# Editing an antibody against a glutaredoxin-like protein

The target is a glutaredoxin-like protein from Agaricomycetes: MGLTLVMAARIPRIPRFTLFSGPNCSLCDIAKGELAKVRKTRSFQLDTINIQDKGQEQWKKKYVYWIPALHLEGKEIAKGRWDAQTVMTALAEWDKKNEQPPAPGTPPTTPQA

The starting antibody Fv, numbered sequentially along each chain, is: VH: EVQLQQSGAELVKPGASVKLSCTASGFSVTSHIMHWVKQRPEQGLEWIGRIYPALGATKYDPKFQGKATITADTSSNTAYLQLSSLTSEDTAVYYCARGTQIDYWGQGTTLTVSS VL: DIVLTQSQKFMSTSVGDRVSVTCKASQNVDNNLAWYQQKPGQSPKALIYSASKRESGVPDRFTGSGSGTDFTLTISNVQSEDLAEYFCQQDNNDGATFGGGTKLEIK

The predicted pose of the binder on its target:
């Protein structure tokens, strides 16, 4: 009864990735290509952090030997060598944890095998 | 094709220094992590350290602090391991290796320290 | 320091068998564990990274499993060319460490 325009007007959350990278990083270039593959089938927002940038010293300490590293909504899901399948698996898990209450007529977001 | 070609065997006297080389083909050493690893017959594999030239980062196992110096030269696409104050304990095969998760190993360089 | 223990230094098996090489970490390393094969007189060769991912060209009879502190390399349908020493390795920002190795002999 009270779940009217507010619920119906809600847009499904678009997942936000943060890619931690640096200059002259061959694995980082590969990872960007893998993210581009994922984006052909799934929308997401992407922030890129260069760990060499001023103010990024905490991330340089954590990831200097592990770039590219990838966070999904602030949680590390991959570092070093990873591919599109790694990203798709993390998205499927995030979708399950972030299932929204169904609006009338909205099907559940359960991954199909 | 990715290859790591290491310099030839070395026979040196105690107290000297030596500089071993590892030349890459098929990729740039500047944009990868390069490791050095020591192997003695009864001691297994010992990690010496690594370099990431593009980020100006080096890291050594504490056992090799002051013993080993790892450098890279982008113009020759070569990583180097310098070992100082050599003793018989430095007699070993030394490997270079590439990657955050190592995916390629060089053929090894035998170093013999003998009076 | 993270210590990797391969409790079996030597294992003997026959062609066609299934063997498991174990590696125990002194602390949680998540899935940051690799396996290497070193045949006699050769340099190490990468087999497994991220605990369970096979390197390109590695036969599917090599399987890595485990996470956290307990890891296993399983070789099914052992072949004569699998005569080698097998090493586990972890890597973190403080450096890498190797297990002591397991020599696999094939009768």
């Amino acid at each position: 009864m009270g779940l009217t325009l507010v619920m119906a007007a809600r847009i499904p959350r678009i997942p936000r990735f943060t890619l931690f990278s640096g200059p002259n990083c061959s694995l980082c270039d590969i990872a960007k290509g893998e993210l581009a593959k994922v984006r052909k089938t799934r929308s997401f927002q992407l922030d890129t952090i260069n760990i060499q940038d001023k103010g990024q010293e905490q991330w340089k300490k954590k990831y200097v030997y592990w770039i590219p590293a990838l966070h999904l909504e602030g949680k590390e899901i991959a570092k070093g060598r990873w591919d599109a399948q790694t990203v798709m698996t993390a998205l499927a898990e995030w979708d399950k944890k972030n299932e929204q209450p169904p609006a009338p007529g909205t099907p559940p977001t359960t991954p199909q095998a | 094709e990715v290859q790591l070609q290491q310099s030839g065997a070395e026979l040196v006297k105690p107290g000297a220094s030596v500089k071993l080389s590892c030349t890459a083909s098929g990729f740039s050493v500047t944009s990868h992590i390069m490791h050095w690893v020591k192997q003695r017959p009864e001691q297994g594999l010992e990690w010496i350290g690594r370099i990431y030239p593009a980020l100006g980062a080096t890291k050594y196992d504490p056992k090799f602090q002051g013993k080993a110096t790892i450098t890279a030269d982008t113009s020759s696409n070569t990583a180097y391991l310098q070992l100082s104050s050599l003793t018989s304990e430095d007699t070993a095969v030394y490997y270079c290796a590439r990657g955050t998760q190592i995916d390629y190993w060089g053929q090894g360089t035998t170093l013999t320290v003998s009076s | 320091d993270i210590v990797l223990t391969q409790s079996q230094k030597f294992m003997s098996t026959s062609v066609g068998d299934r063997v498991s090489v174990t590696c125990k970490a002194s602390q949680n390393v998540d899935n940051n564990l690799a396996w290497y094969q070193q045949k006699p007189g050769q340099s190490p060769k990468a087999l497994i990274y991220s605990a369970s991912k096979r390197e390109s060209g590695v036969p599917d009879r090599f399987t890595g499993s485990g996470s956290g502190t307990d890891f296993t390399l399983t070789i099914s349908n052992v072949q004569s060319e699998d005569l080698a020493e097998y090493f586990c390795q972890q890597d973190n920002n403080d450096g890498a460490t190797f297990g002591g190795g397991t020599k696999l002999e094939i009768k």

Every structure and verdict here comes from computed predictions of the interface, with no affinity ever measured.

## VL Y49R + N93R

What happens when two VL positions become arginine? Predicted affinity falls far below that of the starting design, our first reference.

In the reference, framework residue VL Y49 lies against target R81, and VL N93 in CDR-L3 hydrogen-bonds to the backbone of target K61 and K62. Both arginines would land near positive side chains, so repulsion is plausible, but the candidate cannot be placed reliably enough to check.

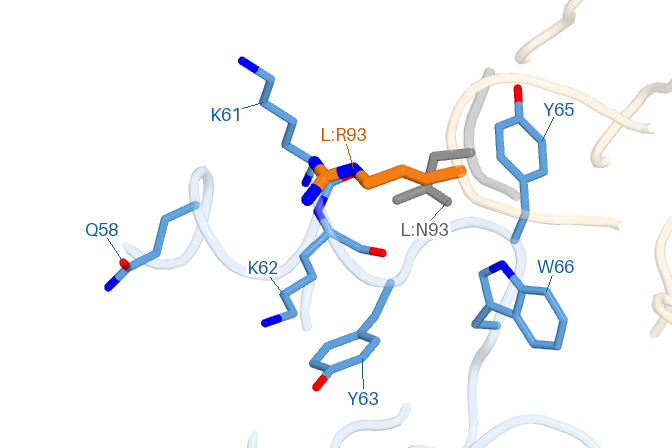
VL N93R is overlaid on the reference pose near target K61, K62 and W66, with the old side chain gray, the new one orange and target residues blue. Here and below, any dashes link polar atoms that lie close in one sampled model; a bond that most other predictions lack is treated as absent in the text.

## VH I33W + A54N

Is there room for tryptophan at VH 33 and asparagine at VH 54? By the model, this candidate is much less likely to bind.

VH I33 in CDR-H1 rests on target Y65, while VH A54 in CDR-H2 grazes target P23, N24 and Q52. Larger side chains may crowd these spots, though no dependable pose emerges and neither edit can be singled out.

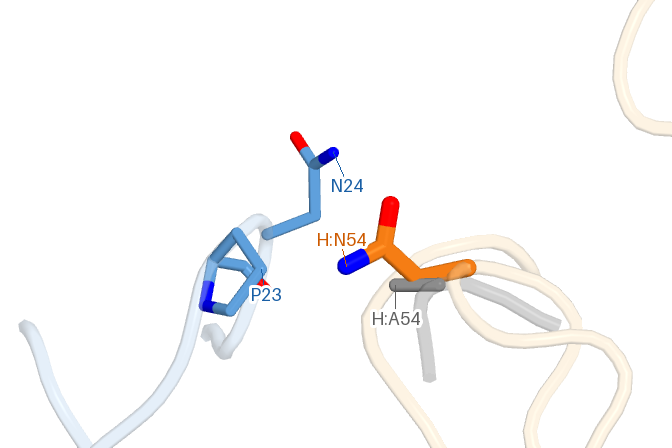
VH A54N is superimposed on the reference pose beside target P23 and N24.

## VH S31E + A54F + T100I

How about an edit in each VH loop? Computed binding goes down.

VH E31 touches target N24 and S26 but lacks serine's hydrogen bond to S26. VH F54 settles against target P23 and N24, and VH I100 keeps target W66 while trading G80 for Y65. Despite new hydrogen bonds nearby, VH Y52, L55 and K59 lose their packing on target I67, V64 and Y65, which may outweigh the gains.

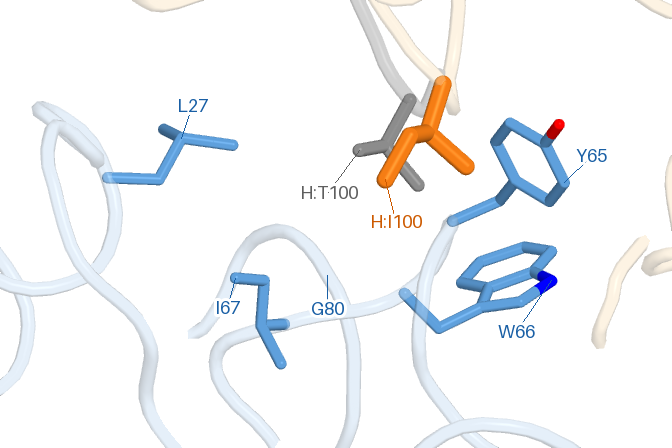
VH T100I appears with target Y65, W66 and G80.

## VH L55F + VL D91E

What do an aromatic ring in CDR-H2 and a longer acid in CDR-L3 bring? Predicted affinity increases, and this candidate becomes the reference.

VH L55 touches target Q52 and V64; phenylalanine keeps both and also reaches I51 and I67. A broad ring seems suited to this largely hydrophobic patch. VL E91 lies against target W66, as aspartate does. Nearby, VH Y52 gains a hydrogen bond to the target N24 backbone, and VH S31 now bonds to target S26 backbone to backbone. The ring is a tempting explanation, but it is never tested alone.

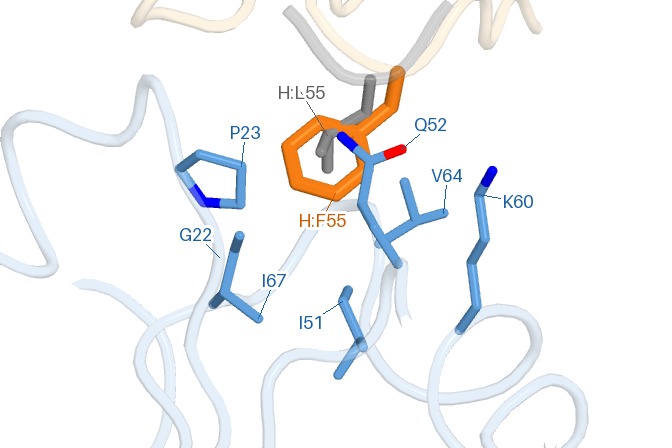
VH L55F is shown among target I51, Q52, V64 and I67.

## VH T30I

Does swapping threonine for isoleucine in CDR-H1 matter? The edit is predicted to stabilize the complex and is carried forward.

Both side chains sit against target N24, so the contacts do not explain the gain. Isoleucine's larger nonpolar surface may simply fit more snugly.

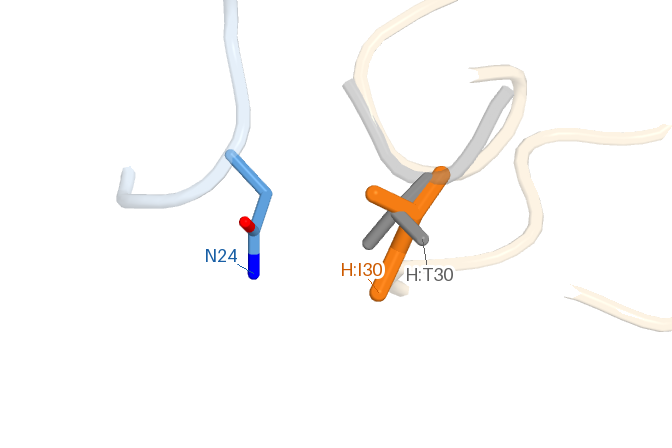
VH T30I is drawn beside target N24.

## VH Q101A + VL N32G

What follows from trimming side chains in CDR-H3 and CDR-L1? Computed binding drops sharply.

In the current reference, VH Q101 only brushes target R81, but VL N32 leans on target W66. Glycine would remove that support and might loosen the loop. With paired edits and no trustworthy pose, this remains an inference.

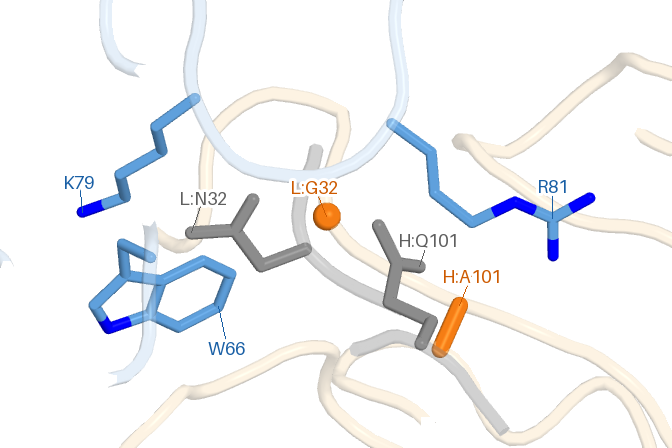
VL N32G and VH Q101A are overlaid on the reference pose near target W66, K79 and R81.

## VL Y49L

Can leucine stand in for this framework tyrosine? Predicted affinity is far lower.

VL L49 still meets target R81, and VH D103 even gains a salt bridge to that arginine, but VL K53 loses its hydrogen bond to target T86. An aromatic face can attract arginine's flat, charged group in a way leucine cannot, which may be why merely keeping contact falls short.

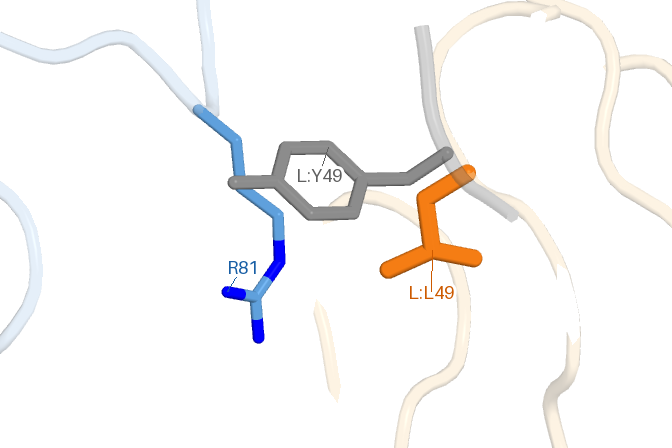
VL Y49L is shown next to target R81.

## VH H32Y + P53L + Q101G

Suppose two VH positions grow while another shrinks to glycine: which way does the prediction move? Computed binding goes up, and all three edits enter the reference.

Where VH H32 skims target S26, tyrosine packs against S26 and L27. VH G101 makes a backbone hydrogen bond to target R81, perhaps helped by glycine's flexibility. VH 53 has no lasting target contact before or after, and VH S31 gives up its packing on target N24. The credit cannot be divided among the edits.

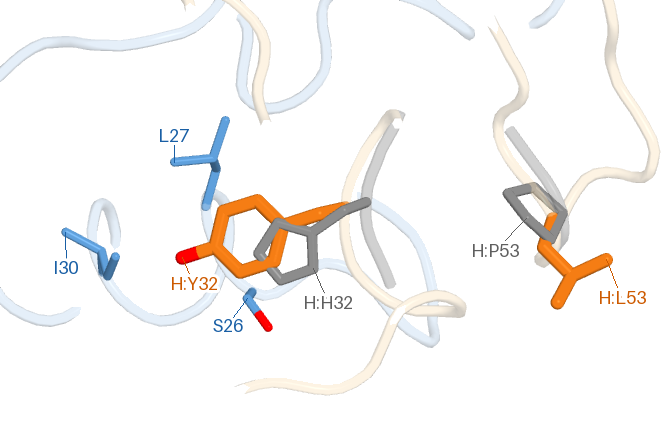
VH H32Y and P53L appear with target S26, L27 and I30.

## VH A54S

What is an added hydroxyl worth at VH 54? Predicted affinity is essentially unchanged, so the reference keeps alanine.

Packing against target N24 gives way to a hydrogen bond with the target P23 backbone. A polar group must shed water to make such a bond, which may leave the exchange about even.

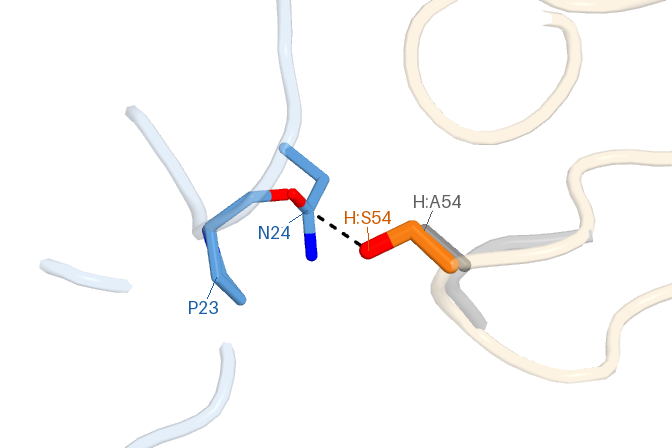
VH A54S is drawn with target P23 and N24.

## VH T100D

How does CDR-H3 take to an aspartate here? The edit is predicted to destabilize the complex.

VH T100 hydrogen-bonds to the target Y65 backbone and rests against W66. Aspartate does neither, touching target L27 instead, and VH Y52 and A54 lose their contacts with target N24. Threonine offers a hydrogen-bond donor and a methyl group, and a carboxylate probably replaces both poorly.

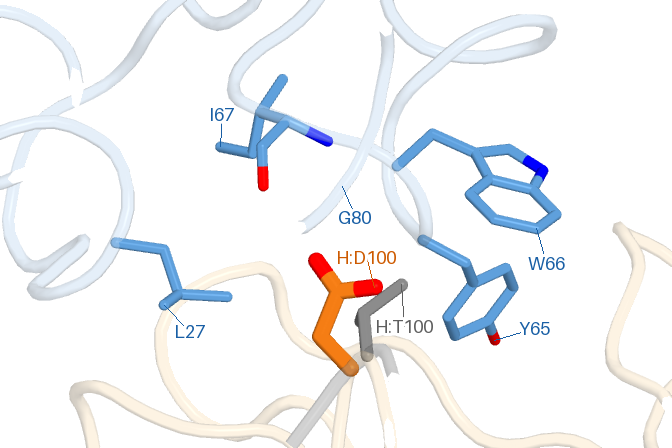
VH T100D is shown amid target L27, Y65 and W66.

## VH A54S + D103Y

What if the serine comes with a tyrosine in CDR-H3? Predicted affinity decreases.

VH S54 again bonds to the target P23 backbone, and VH Y52 gains contact with target V64. Either residue at VH 103 only grazes target R81. Since serine alone is neutral, suspicion falls on D103Y, perhaps through lost negative charge near that arginine, although the contacts show no clear cause.

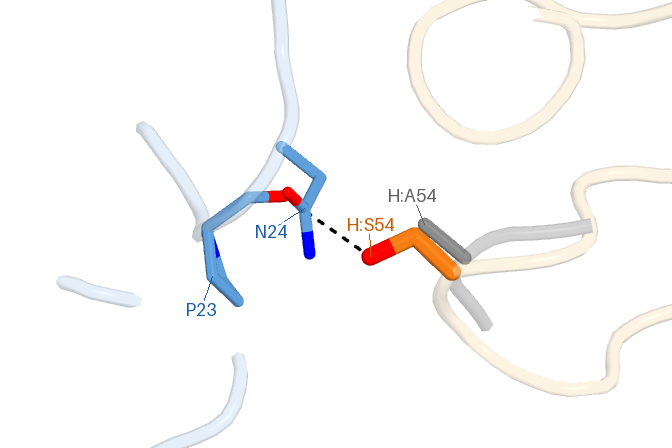
The VH A54S edit of this pair appears beside target P23 and N24.

## VH A54S + T100D

Does the aspartate behave differently alongside the serine? The model rates this candidate less likely to bind than the reference.

VH S54 finds the target P23 backbone, while VH D100 again exchanges target Y65 and W66 for L27. VH Y52 gains target V64 but loses its bond to N24. The VH G101 bond to target R81 and the VL K53 salt bridge to target D83 also go, suggesting a disturbance that spreads across both chains.

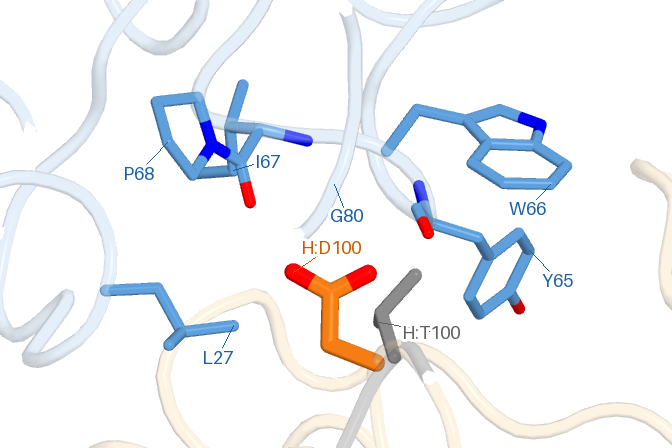
VH T100D is drawn with target L27, Y65, W66 and P68.

## VH T58I + D103Y

And if that CDR-H3 tyrosine is paired with isoleucine in CDR-H2? Computed binding declines.

The backbone hydrogen bond from VH T58 to target Y65 fades to a glancing contact, and VH Y103 stays at the fringe of target R81. VL N32 loses target W66, and VL K53 its bridge to target D83. These losses could explain the result, but either edit might cause them.

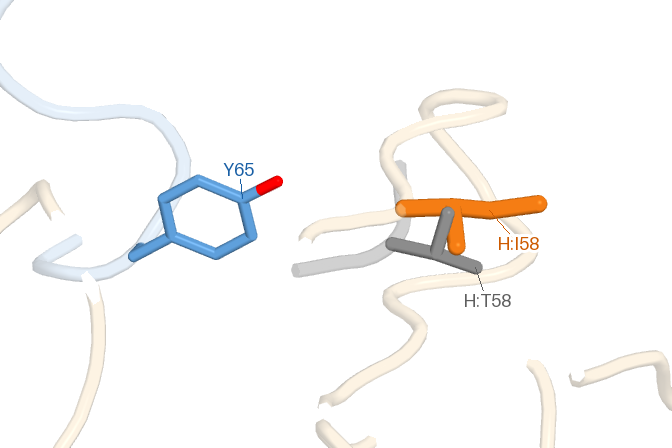
VH T58I is shown beside target Y65.

## VH I30V + R50S

What comes of shortening side chains in CDR-H1 and CDR-H2? Computed binding holds about level, and the reference stays.

VH V30 scarcely reaches target N24, VH S50 gives up arginine's packing on target Y65, and VH Y52 loses its bond to the target N24 backbone. Meanwhile VH F55 picks up target G22 and C25, which may compensate.

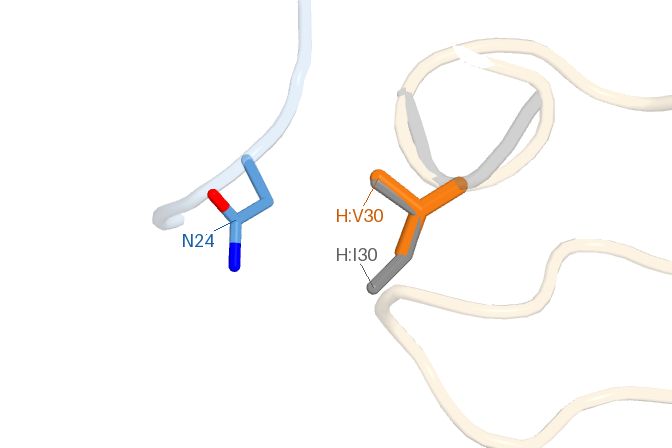
VH I30V appears next to target N24.

## VH A54R + VH T100E + VL K53D

How does the interface respond to two new charges and a charge reversal? Predicted affinity decreases steeply.

The antibody adopts a different pose. VL 53 loses target D83 and T86 and bonds to Y65. VH E100 leaves target Y65 and W66 for a salt bridge with K62 and a backbone hydrogen bond with Q58, while VH R54 leaves target N24 and just brushes R16. Repulsion between VL D53 and target D83 may help disfavor the original arrangement.

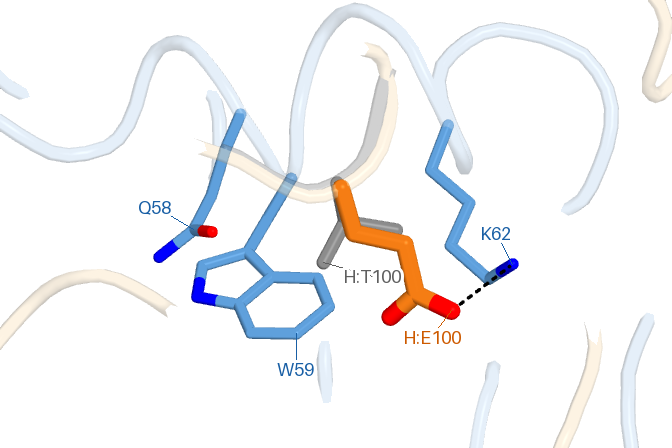
VH T100E is shown near target Q58, W59 and K62, with the reference laid onto the candidate's pose.

## VH Y52V + T100Q

What about a smaller residue at VH 52 and a longer one at VH 100? Predicted affinity is lower.

VH Q100 preserves threonine's contacts with target Y65 and W66. VH V52 touches target Y65 but loses tyrosine's bond to the N24 backbone and its packing on I67. VH A54 and A57 also slip off target N24 and Y65. That points toward the missing tyrosine, though neither edit is isolated.

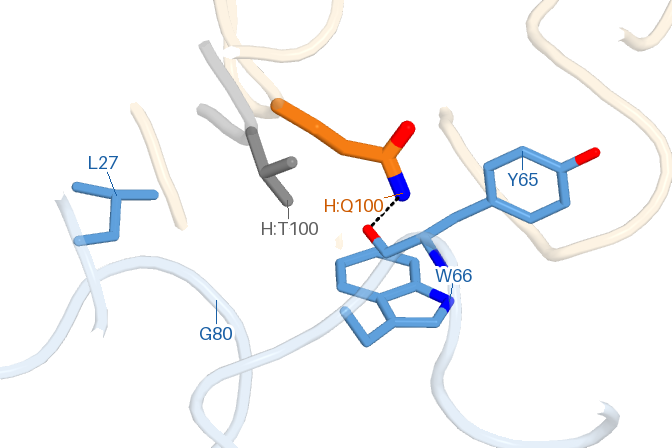
VH T100Q is drawn among target L27, Y65, W66 and G80.

## VH T30I + H32Y + P53L + L55F + Q101G + VL D91E

These retained edits make the best design, with a confidently modelled interface and far higher predicted affinity than the start: VH: EVQLQQSGAELVKPGASVKLSCTASGFSVISYIMHWVKQRPEQGLEWIGRIYLAFGATKYDPKFQGKATITADTSSNTAYLQLSSLTSEDTAVYYCARGTGIDYWGQGTTLTVSS VL: DIVLTQSQKFMSTSVGDRVSVTCKASQNVDNNLAWYQQKPGQSPKALIYSASKRESGVPDRFTGSGSGTDFTLTISNVQSEDLAEYFCQQENNDGATFGGGTKLEIK

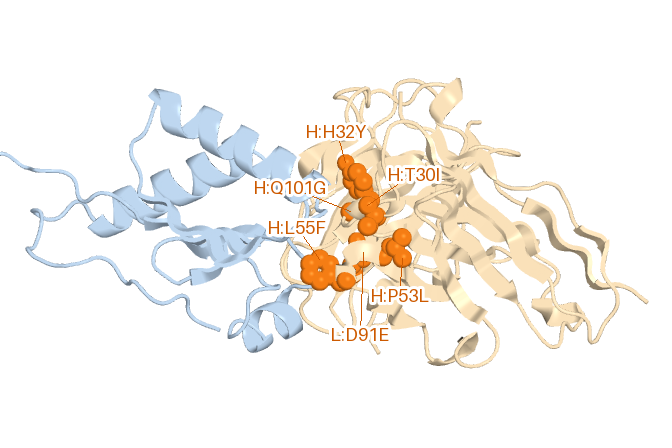
The whole final complex shows the target in pale blue and the binder in pale orange, with side chains that differ from the start as orange spheres.

So what does this target want? The predictions favor aromatic side chains: VH F55 on the patch around target I51, V64 and I67, VH Y52 between target N24 and I67, VH Y32 over target S26 and L27, and VL Y49 against target R81. Only the last is tested alone.

Around target Y65 and W66, they favor keeping modest, uncharged residues at VH I33, T58 and T100 and VL N32 and N93. They prefer isoleucine to threonine at VH 30, beside target N24. The favored design also matches charges, VL E55 with target R81 and VL K53 with target D83, while VH G101 offers R81 its backbone.

The predictions tolerate VH A54S and the pair VH I30V + R50S. They disfavor aspartate at VH 100 and leucine at VL 49 and, on evidence from combined edits, bulk at VH 33 or 54, tyrosine at VH 103, and new positive charges facing target K61, K62 and R81.